A lone tryptophan, the only one in the chain, sits on a helix of Psb28, a cyanobacterial protein associated with photosystem II. Psb28 was the target for a 121-residue nanobody, which a script altered one mutant at a time, always working from the best design so far, the incumbent. Every structure and outcome here is a computed prediction, and none comes from an assay.

The target sequence: MSEIKPKIEFLNGVEEQLSNVKLRQGKESGLRNIVLVFDHLNAINLMNSFTKGTKGTLQLTDSEGKIAVTPSSIKVRFGGDDGDDLEGVTCQIDIDQEEQWERMMRFLHRYADANGMAYQEK

The starting nanobody: EVQLVESGGGTVQPGGSLRLSCEVSGTTSRIKSLGWDRQAPGKQRELVATISSGGTTNYADSVKGRFAISRDKDKNTVYLEMNNLKPEDTAVYYCDVLRTYGSLGIFWESWGQGTQVTVSS

This is the structural model for those sequences.
């Protein structure tokens, strides 16, 4: 079997394209969170559920298996001439365990490599 | 690692002025933007002002025309000039640094311990 390509899904079978990621840390509090930004969402029907306050669950899949997360915050952006076109979604995931952080980092690294979010290292 | 040293907070009367400073040192390559956030008791943290590495500034609507962000071209030091201060500006102000990490889509964001600004009548 070919190597499993990392993917992100809100709705099973509908892959999303991650646009950018913020890895966030407060020096005093020690808080860590990850903000996932999707500038376009393929799962349009799920977005109606988001606007109705239904909990969104993210499935992150790579060669190590699946990670199921419920974001602590979901922000939906609208645009277009009338402000009713869905433009994107921003999800915040709070991380309070080192093991969870390390697993997420491995996933994001694999995702970036496989999906052309190339790292530019000297 | 980056280090953030915030200063300039204090107590002033309404209509007064303060100047906040933030010196960013350590691993300062790939800084995309510098800025200030604030958080008042019982409220959500909000963006106040940012300045990009290219010099583009952005402000929250609540502070436009009263606050000005600037930076020293030769250093990673950012300043927030706060004029005509109002009681609603009372908050802890955090210096916020956004850095890129290798790729265009991955960012590291860090903030300091903050500096208190109190505007009291």
């Amino acid at each position: 079997m070919s190597e499993i390509k990392p993917k992100i899904e809100f709705l099973n079978g509908v892959e999303e394209q991650l646009s950018n990621v913020k890895l966030r840390q407060g020096k005093e509090s020690g808080l860590r969170n990850i903000v996932l930004v999707f500038d376009h969402l393929n799962a349009i029907n799920l977005m109606n559920s988001f606007t109705k306050g239904t909990k969104g669950t993210l499935q992150l899949t790579d060669s190590e298996g699946k990670i199921a997360v419920t974001p602590s915050s979901i922000k939906v952006r609208f645009g277009g001439d009338d402000g009713d076109d869905l433009e994107g979604v921003t999800c915040q995931i709070d991380i309070d365990q080192e093991e969870q952080w390390e697993r997420m980092m491995r996933f994001l690294h694999r995702y970036a490599d496989a999906n052309g979010m190339a790292y530019q290292e000297k | 690692e980056v280090q953030l040293v915030e200063s300039g907070g204090g107590t002033v009367q309404p209509g007064g002025s303060l100047r906040l400073s933030c010196e960013v040192s350590g691993t300062t390559s790939r800084i995309k933007s510098l800025g200030w956030d604030r958080q008042a008791p019982g409220k959500q943290r909000e963006l106040v002002a940012t300045i990009s590495s290219g010099g583009t500034t952005n402000y929250a609507d609540s502070v436009k025309g009263r606050f000005a962000i600037s930076r020293d071209k030769d250093k990673n030091t950012v300043y927030l000039e706060m004029n005509n201060l109002k009681p609603e500006d009372t908050a802890v102000y955090y210096c916020d640094v956004l850095r890129t990490y290798g790729s265009l889509g991955i960012f590291w964001e860090s903030w300091g311990q903050g500096t208190q600004v109190t505007v009291s009548s």

Residues are numbered sequentially along each chain, not by an antibody scheme.

The first mutant was S110L, in the nanobody's CDR3 loop. The starting design had no reliable pose on the target, so the serine had no known contacts. The modelled interaction stayed about the same. The leucine version could not be placed with confidence either, and the starting design remained the incumbent.

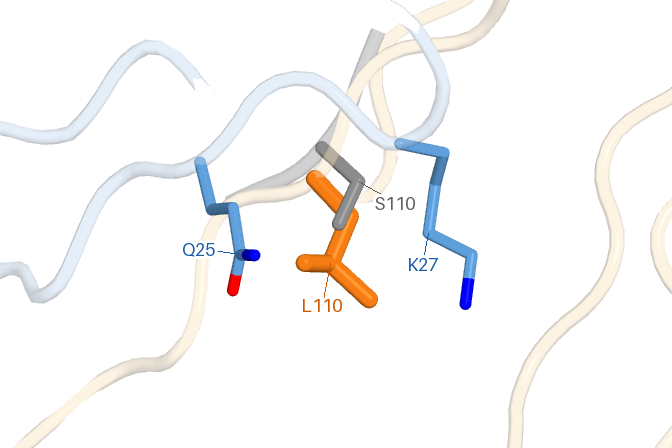
S110L beside target Gln25 and Lys27, with the old side chain in gray, the new one in orange and the target's residues in blue. The close-ups each come from a single predicted structure, whose polar contacts are dashed; the discussion ignores those that don't recur across predictions.

W108I exchanged a CDR3 tryptophan, whose partners were likewise unknown, for isoleucine. This weakened the modelled interaction. The pose was still uncertain, so no contact could explain the loss, and the tryptophan stayed.

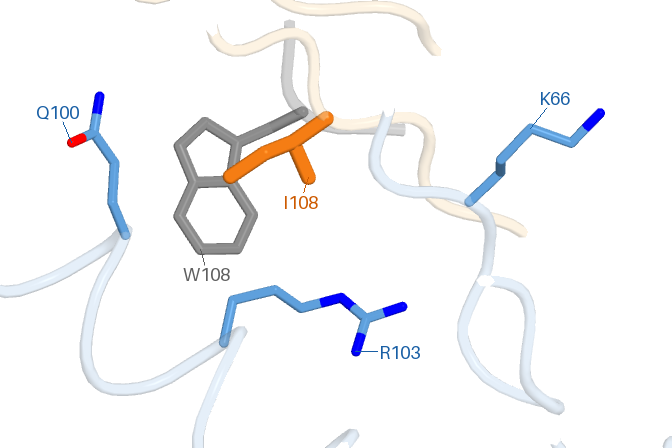
W108I near target Lys66, Gln100 and Arg103, with the old binder overlaid on the new pose.

L98P replaced a leucine near the start of CDR3, again with no dependable contacts. The modelled interaction came out weaker, and the mutation was dropped. No clear pose emerged, though proline lacks a backbone NH and may have disturbed the base of the loop.

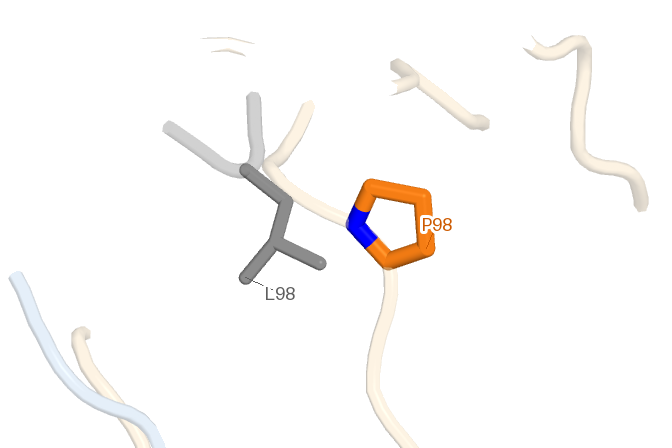
L98P with the old binder overlaid on the new pose and no target residue near enough to draw.

L104R put a long, positively charged side chain in the middle of CDR3, in place of another leucine with no established partner. The modelled interaction got stronger, and a credible pose appeared. Arg104 hydrogen-bonded to the backbone of target Leu18 and Asn115, lay against Met117, and paired its own backbone with that of Ala118. Arginine's hydrogen-bonding tip probably helped fix the loop in a way leucine could not. This mutant became the incumbent.

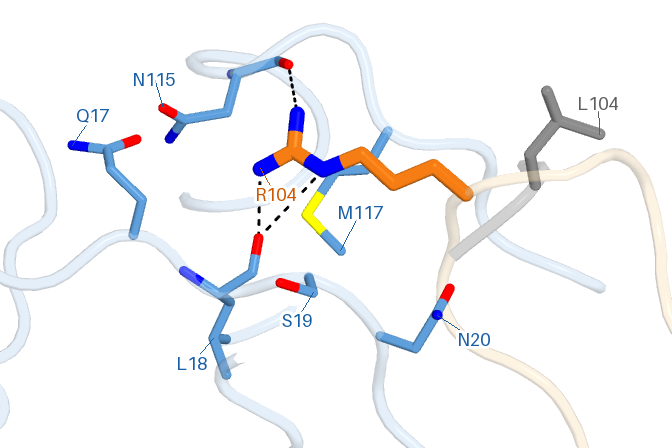
L104R among target Leu18, Ser19, Asn20, Asn115 and Met117.

S110Y returned to Ser110, which now rested against target Lys27. The result was a stronger modelled interaction. Tyr110 reached both Gln25 and Lys27, plausibly because a broad ring can cover the hydrocarbon stems of those polar side chains. Elsewhere, the nanobody's Asp96 gained a salt bridge with target Arg24 and its Trp111 met target Leu31, while its Glu1 left target Lys122. Leucine had been tried here only before Arg104 arrived, so it was no fair comparison. S110Y was carried forward.

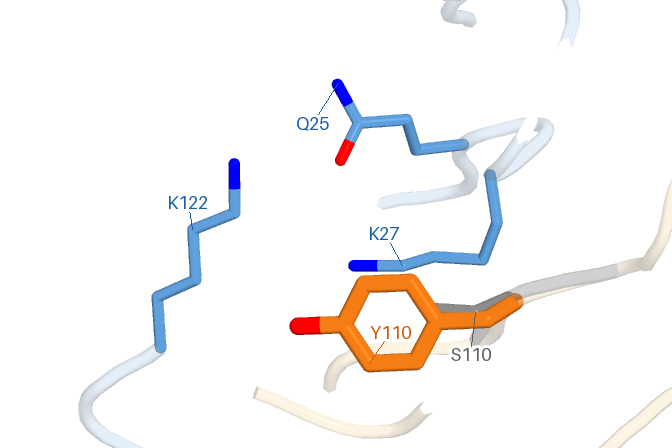
S110Y with target Gln25, Lys27 and Lys122.

The next mutant combined T28I in CDR1 with W108M. Thr28 had no consistent contact with the target. Trp108 lay against target Leu23, Trp101, Gln120 and Lys122, and hydrogen-bonded with Gln120. The modelled interaction became much weaker, and the pose was no longer trustworthy. Losing the well-connected tryptophan was the likelier cause, but this pair alone could not establish that. Neither mutation was kept.

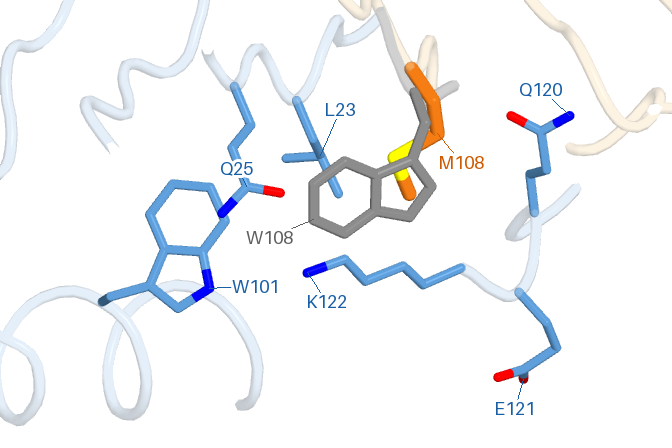
W108M from the T28I double mutant, overlaid on the incumbent's pose near target Leu23, Trp101, Gln120 and Lys122.

W108M was then made by itself, removing the same ring from between the target's Leu23, Trp101 and Gln120. Again the modelled interaction weakened greatly, with no reliable pose. This mutation was therefore enough to cause such a loss. In this version of the loop, a flexible methionine apparently could not replace the tryptophan's broad surface and hydrogen bonding.

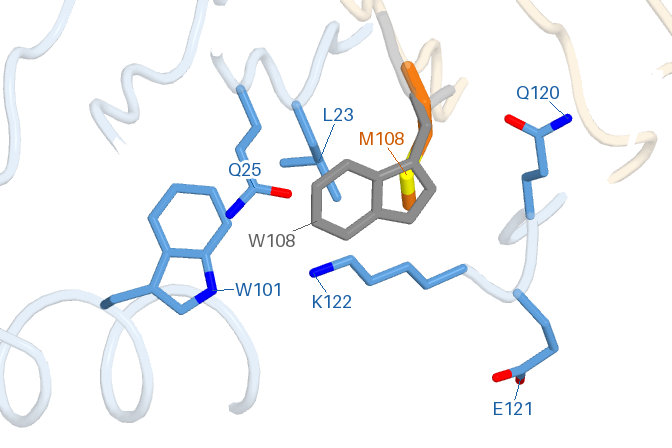
W108M alone, overlaid on the incumbent's pose near target Leu23, Trp101, Gln120 and Lys122.

Another mutant paired W108M with T57L, at a CDR2 threonine that had no lasting hold on the target. A far weaker modelled interaction followed. The pose was again uncertain, so leucine at this position had evidently not made up for the missing tryptophan. The incumbent kept both original residues.

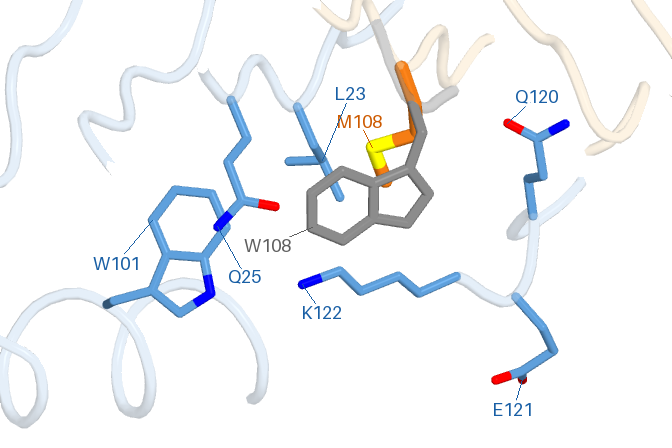
W108M from the T57L double mutant, overlaid on the incumbent's pose near target Leu23, Trp101, Gln120 and Lys122.

T100P and W108M came next, both in CDR3. Thr100 only grazed target Gln120, one of Trp108's partners. The modelled interaction grew stronger, and the double mutant took over as the incumbent. Met108 settled against target Leu23 and Trp101, while Pro100 made no persistent contact.

The surrounding interface shifted too. The nanobody's Lys32 gained a hydrogen bond to target Tyr119, its Leu98 met Lys22, and its Tyr101 moved from Gln120 to Leu23. Its Asp96 lost the salt bridge with Arg24, and its Arg104 let go of Leu18. Since W108M alone had fared so poorly, the proline made the difference in that background, perhaps by holding the loop in a shape that suited methionine. T100P was never tried alone, so whether methionine added anything remained unknown.

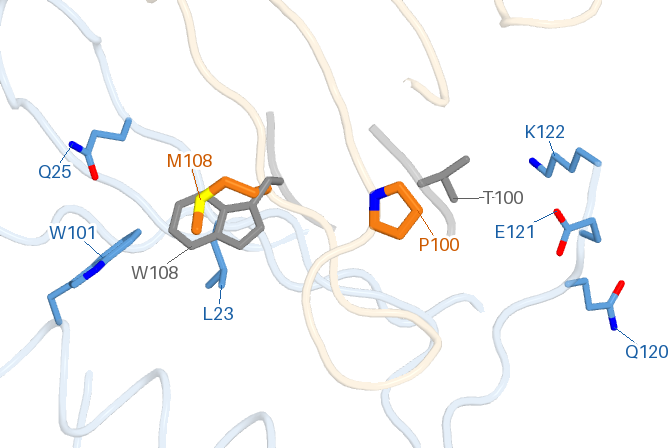
W108M and T100P with target Leu23, Gln25, Trp101, Gln120 and Lys122.

E109V altered a CDR3 glutamate that lay against target Arg24, formed a salt bridge with it, and made backbone hydrogen bonds with Leu23 and Gln25. The modelled interaction was essentially unchanged. Val109 kept those backbone bonds and packed against Lys22 and Arg24. Elsewhere, the nanobody's Lys32 traded target Tyr119 for Glu121, while its Glu1 and Arg104 lost their salt bridges. Backbone pairing seemed to matter more here than charge, and valine is well suited to strands. With nothing gained, Glu109 stayed.

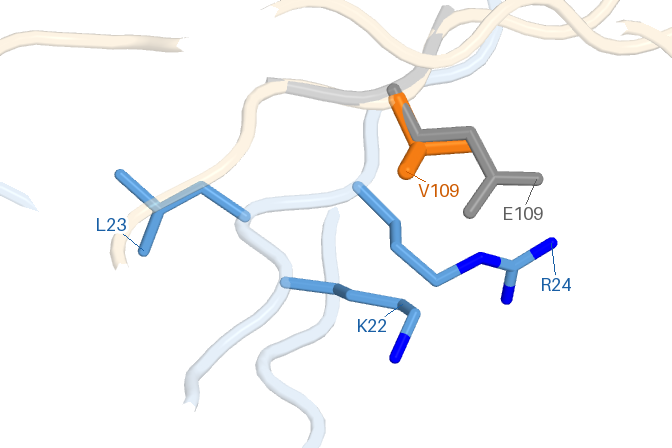
E109V alongside target Lys22, Leu23 and Arg24.

R104L restored the original leucine. In the incumbent, Arg104 now lay against target Tyr119 and formed a salt bridge with Glu121. The reversal left the modelled interaction much weaker and was discarded. Leu104 sat against the target's helical His109 and Ala112 instead. The nanobody's Glu109 gained a salt bridge with Lys22, but its Ser103 lost Asp113, its Gly105 lost Val21 and its Ile106 lost Met117. The arginine probably positioned this whole stretch of loop, since the previous mutant had shed the Glu121 salt bridge at no net cost.

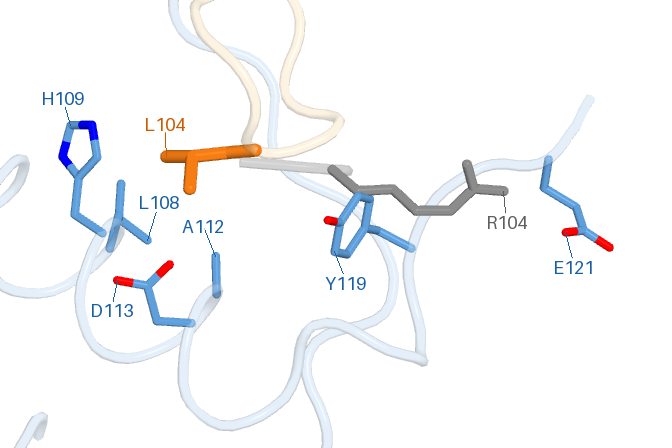
R104L with target His109, Ala112, Asp113, Tyr119 and Glu121.

F107L and E109D together changed two CDR3 residues running along the target's strand. Phe107 paired its backbone with target Val21 and Leu23 and rested on Tyr119, while Glu109 paired with Leu23 and Gln25 and bridged to Arg24. The modelled interaction weakened sharply, no dependable pose remained, and both mutations were dropped. Leucine may have covered Tyr119 less well, and aspartate favors strands less than glutamate or valine does. Neither was tested separately, so the blame could not be divided.

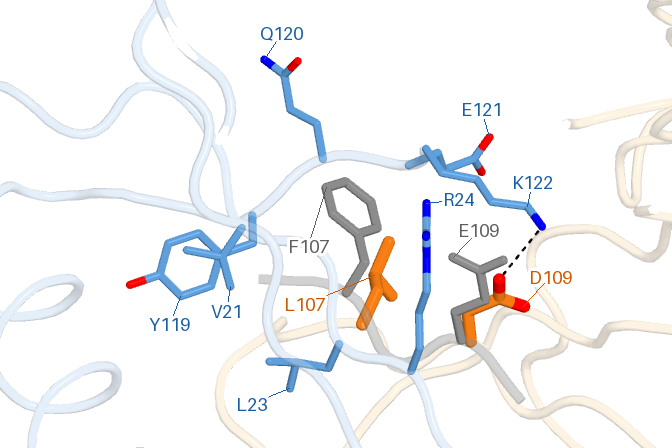
F107L and E109D with target Val21, Leu23, Arg24 and Tyr119.

Y101G and G105T removed one CDR3 side chain and added another. Tyr101 had leaned on target Leu23 and His109, and Gly105 had a backbone hydrogen bond with Val21. This pair gave a far weaker modelled interaction. Gly101 only brushed His109, while Thr105 kept the Val21 bond and touched Ser19, Asn20 and Met117. The nanobody's Lys32, Ser103 and Arg104 lost their polar links to target Tyr119, Asp113 and Glu121, respectively. Lost aromatic packing, crowding at position 105 or both could have been responsible, and the incumbent stood.

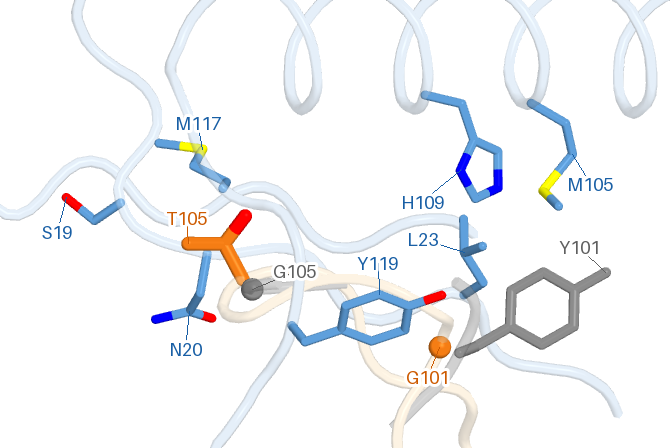
Y101G and G105T with target Ser19, Asn20, Leu23, His109 and Met117.

K32W placed a large aromatic residue in CDR1, where lysine had hydrogen-bonded to target Tyr119. The modelled interaction got weaker. Trp32 packed against Tyr119 and Glu121, and the nanobody's Ile106 gained contact with target Ala112, but the hydrogen bond was gone. A flexible, positive side chain probably suited this polar spot beside a glutamate better, and Lys32 was retained.

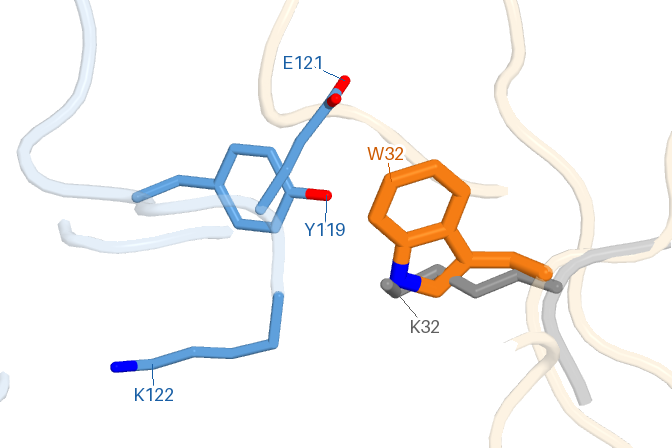
K32W next to target Tyr119, Glu121 and Lys122.

G105Q changed only the glycine whose backbone paired with target Val21. The modelled interaction was much weaker, and the mutation was not kept. Gln105 lay against target Tyr119 and no longer bonded to Val21. The nanobody's Lys32, Ser103 and Arg104 lost the same links as in the threonine-containing mutant. Glycine can adopt backbone angles that other residues find costly, so the loop may have needed it to turn here.

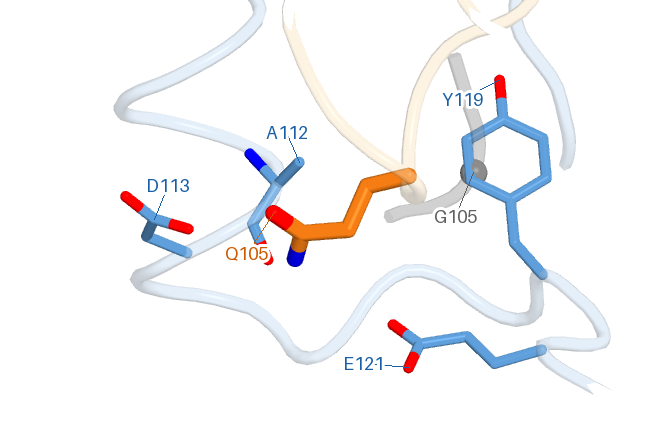
G105Q near target Ala112, Asp113, Tyr119 and Glu121, with the old binder overlaid on the new pose.

The best design overall carried T100P, L104R, W108M and S110Y. Its modelled interaction was far stronger than that of the start, and its interface was predicted with confidence.

Its sequence: EVQLVESGGGTVQPGGSLRLSCEVSGTTSRIKSLGWDRQAPGKQRELVATISSGGTTNYADSVKGRFAISRDKDKNTVYLEMNNLKPEDTAVYYCDVLRPYGSRGIFMEYWGQGTQVTVSS

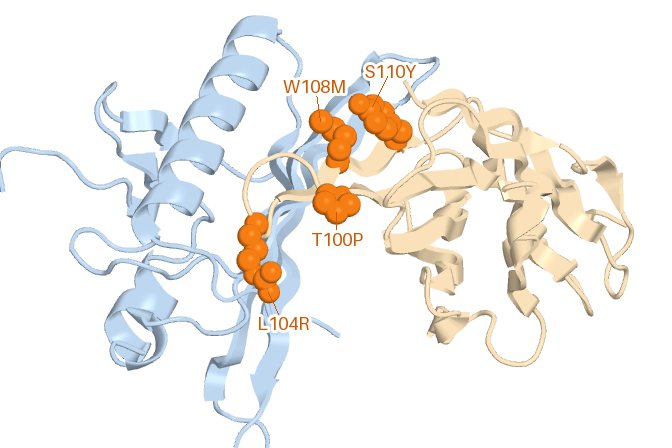
The whole final complex, with the target in pale blue, the nanobody in pale orange and the side chains that differ from the start as orange spheres.

The predictions favored a binder that laid its backbone along the target from Val21 to Lys27, using Gly105, Phe107, Glu109 and the framework's Trp111. Hydrophobic side chains filled in beside this pairing. The nanobody's Tyr101, Ile106 and Met108 gathered around target Leu23, with Ile106 also reaching the target's Leu108, His109 and Met117, and Met108 reaching its Trp101. Aromatic rings at 107, 110 and 111 covered target Tyr119, the Gln25 and Lys27 pair, and Leu31, respectively.

At the polar rim, the predictions favored arginine at binder position 104 and lysine at 32, facing target Tyr119 and Glu121, with Ser103 bonding to target Asp113. They preferred glycine at 105, accepted glutamate or valine at 109, and supported methionine at 108 only alongside proline at 100. They argued against hydrophobic replacements at 32 and 104, proline at 98, and the paired changes tried at 101 and 105 or at 107 and 109.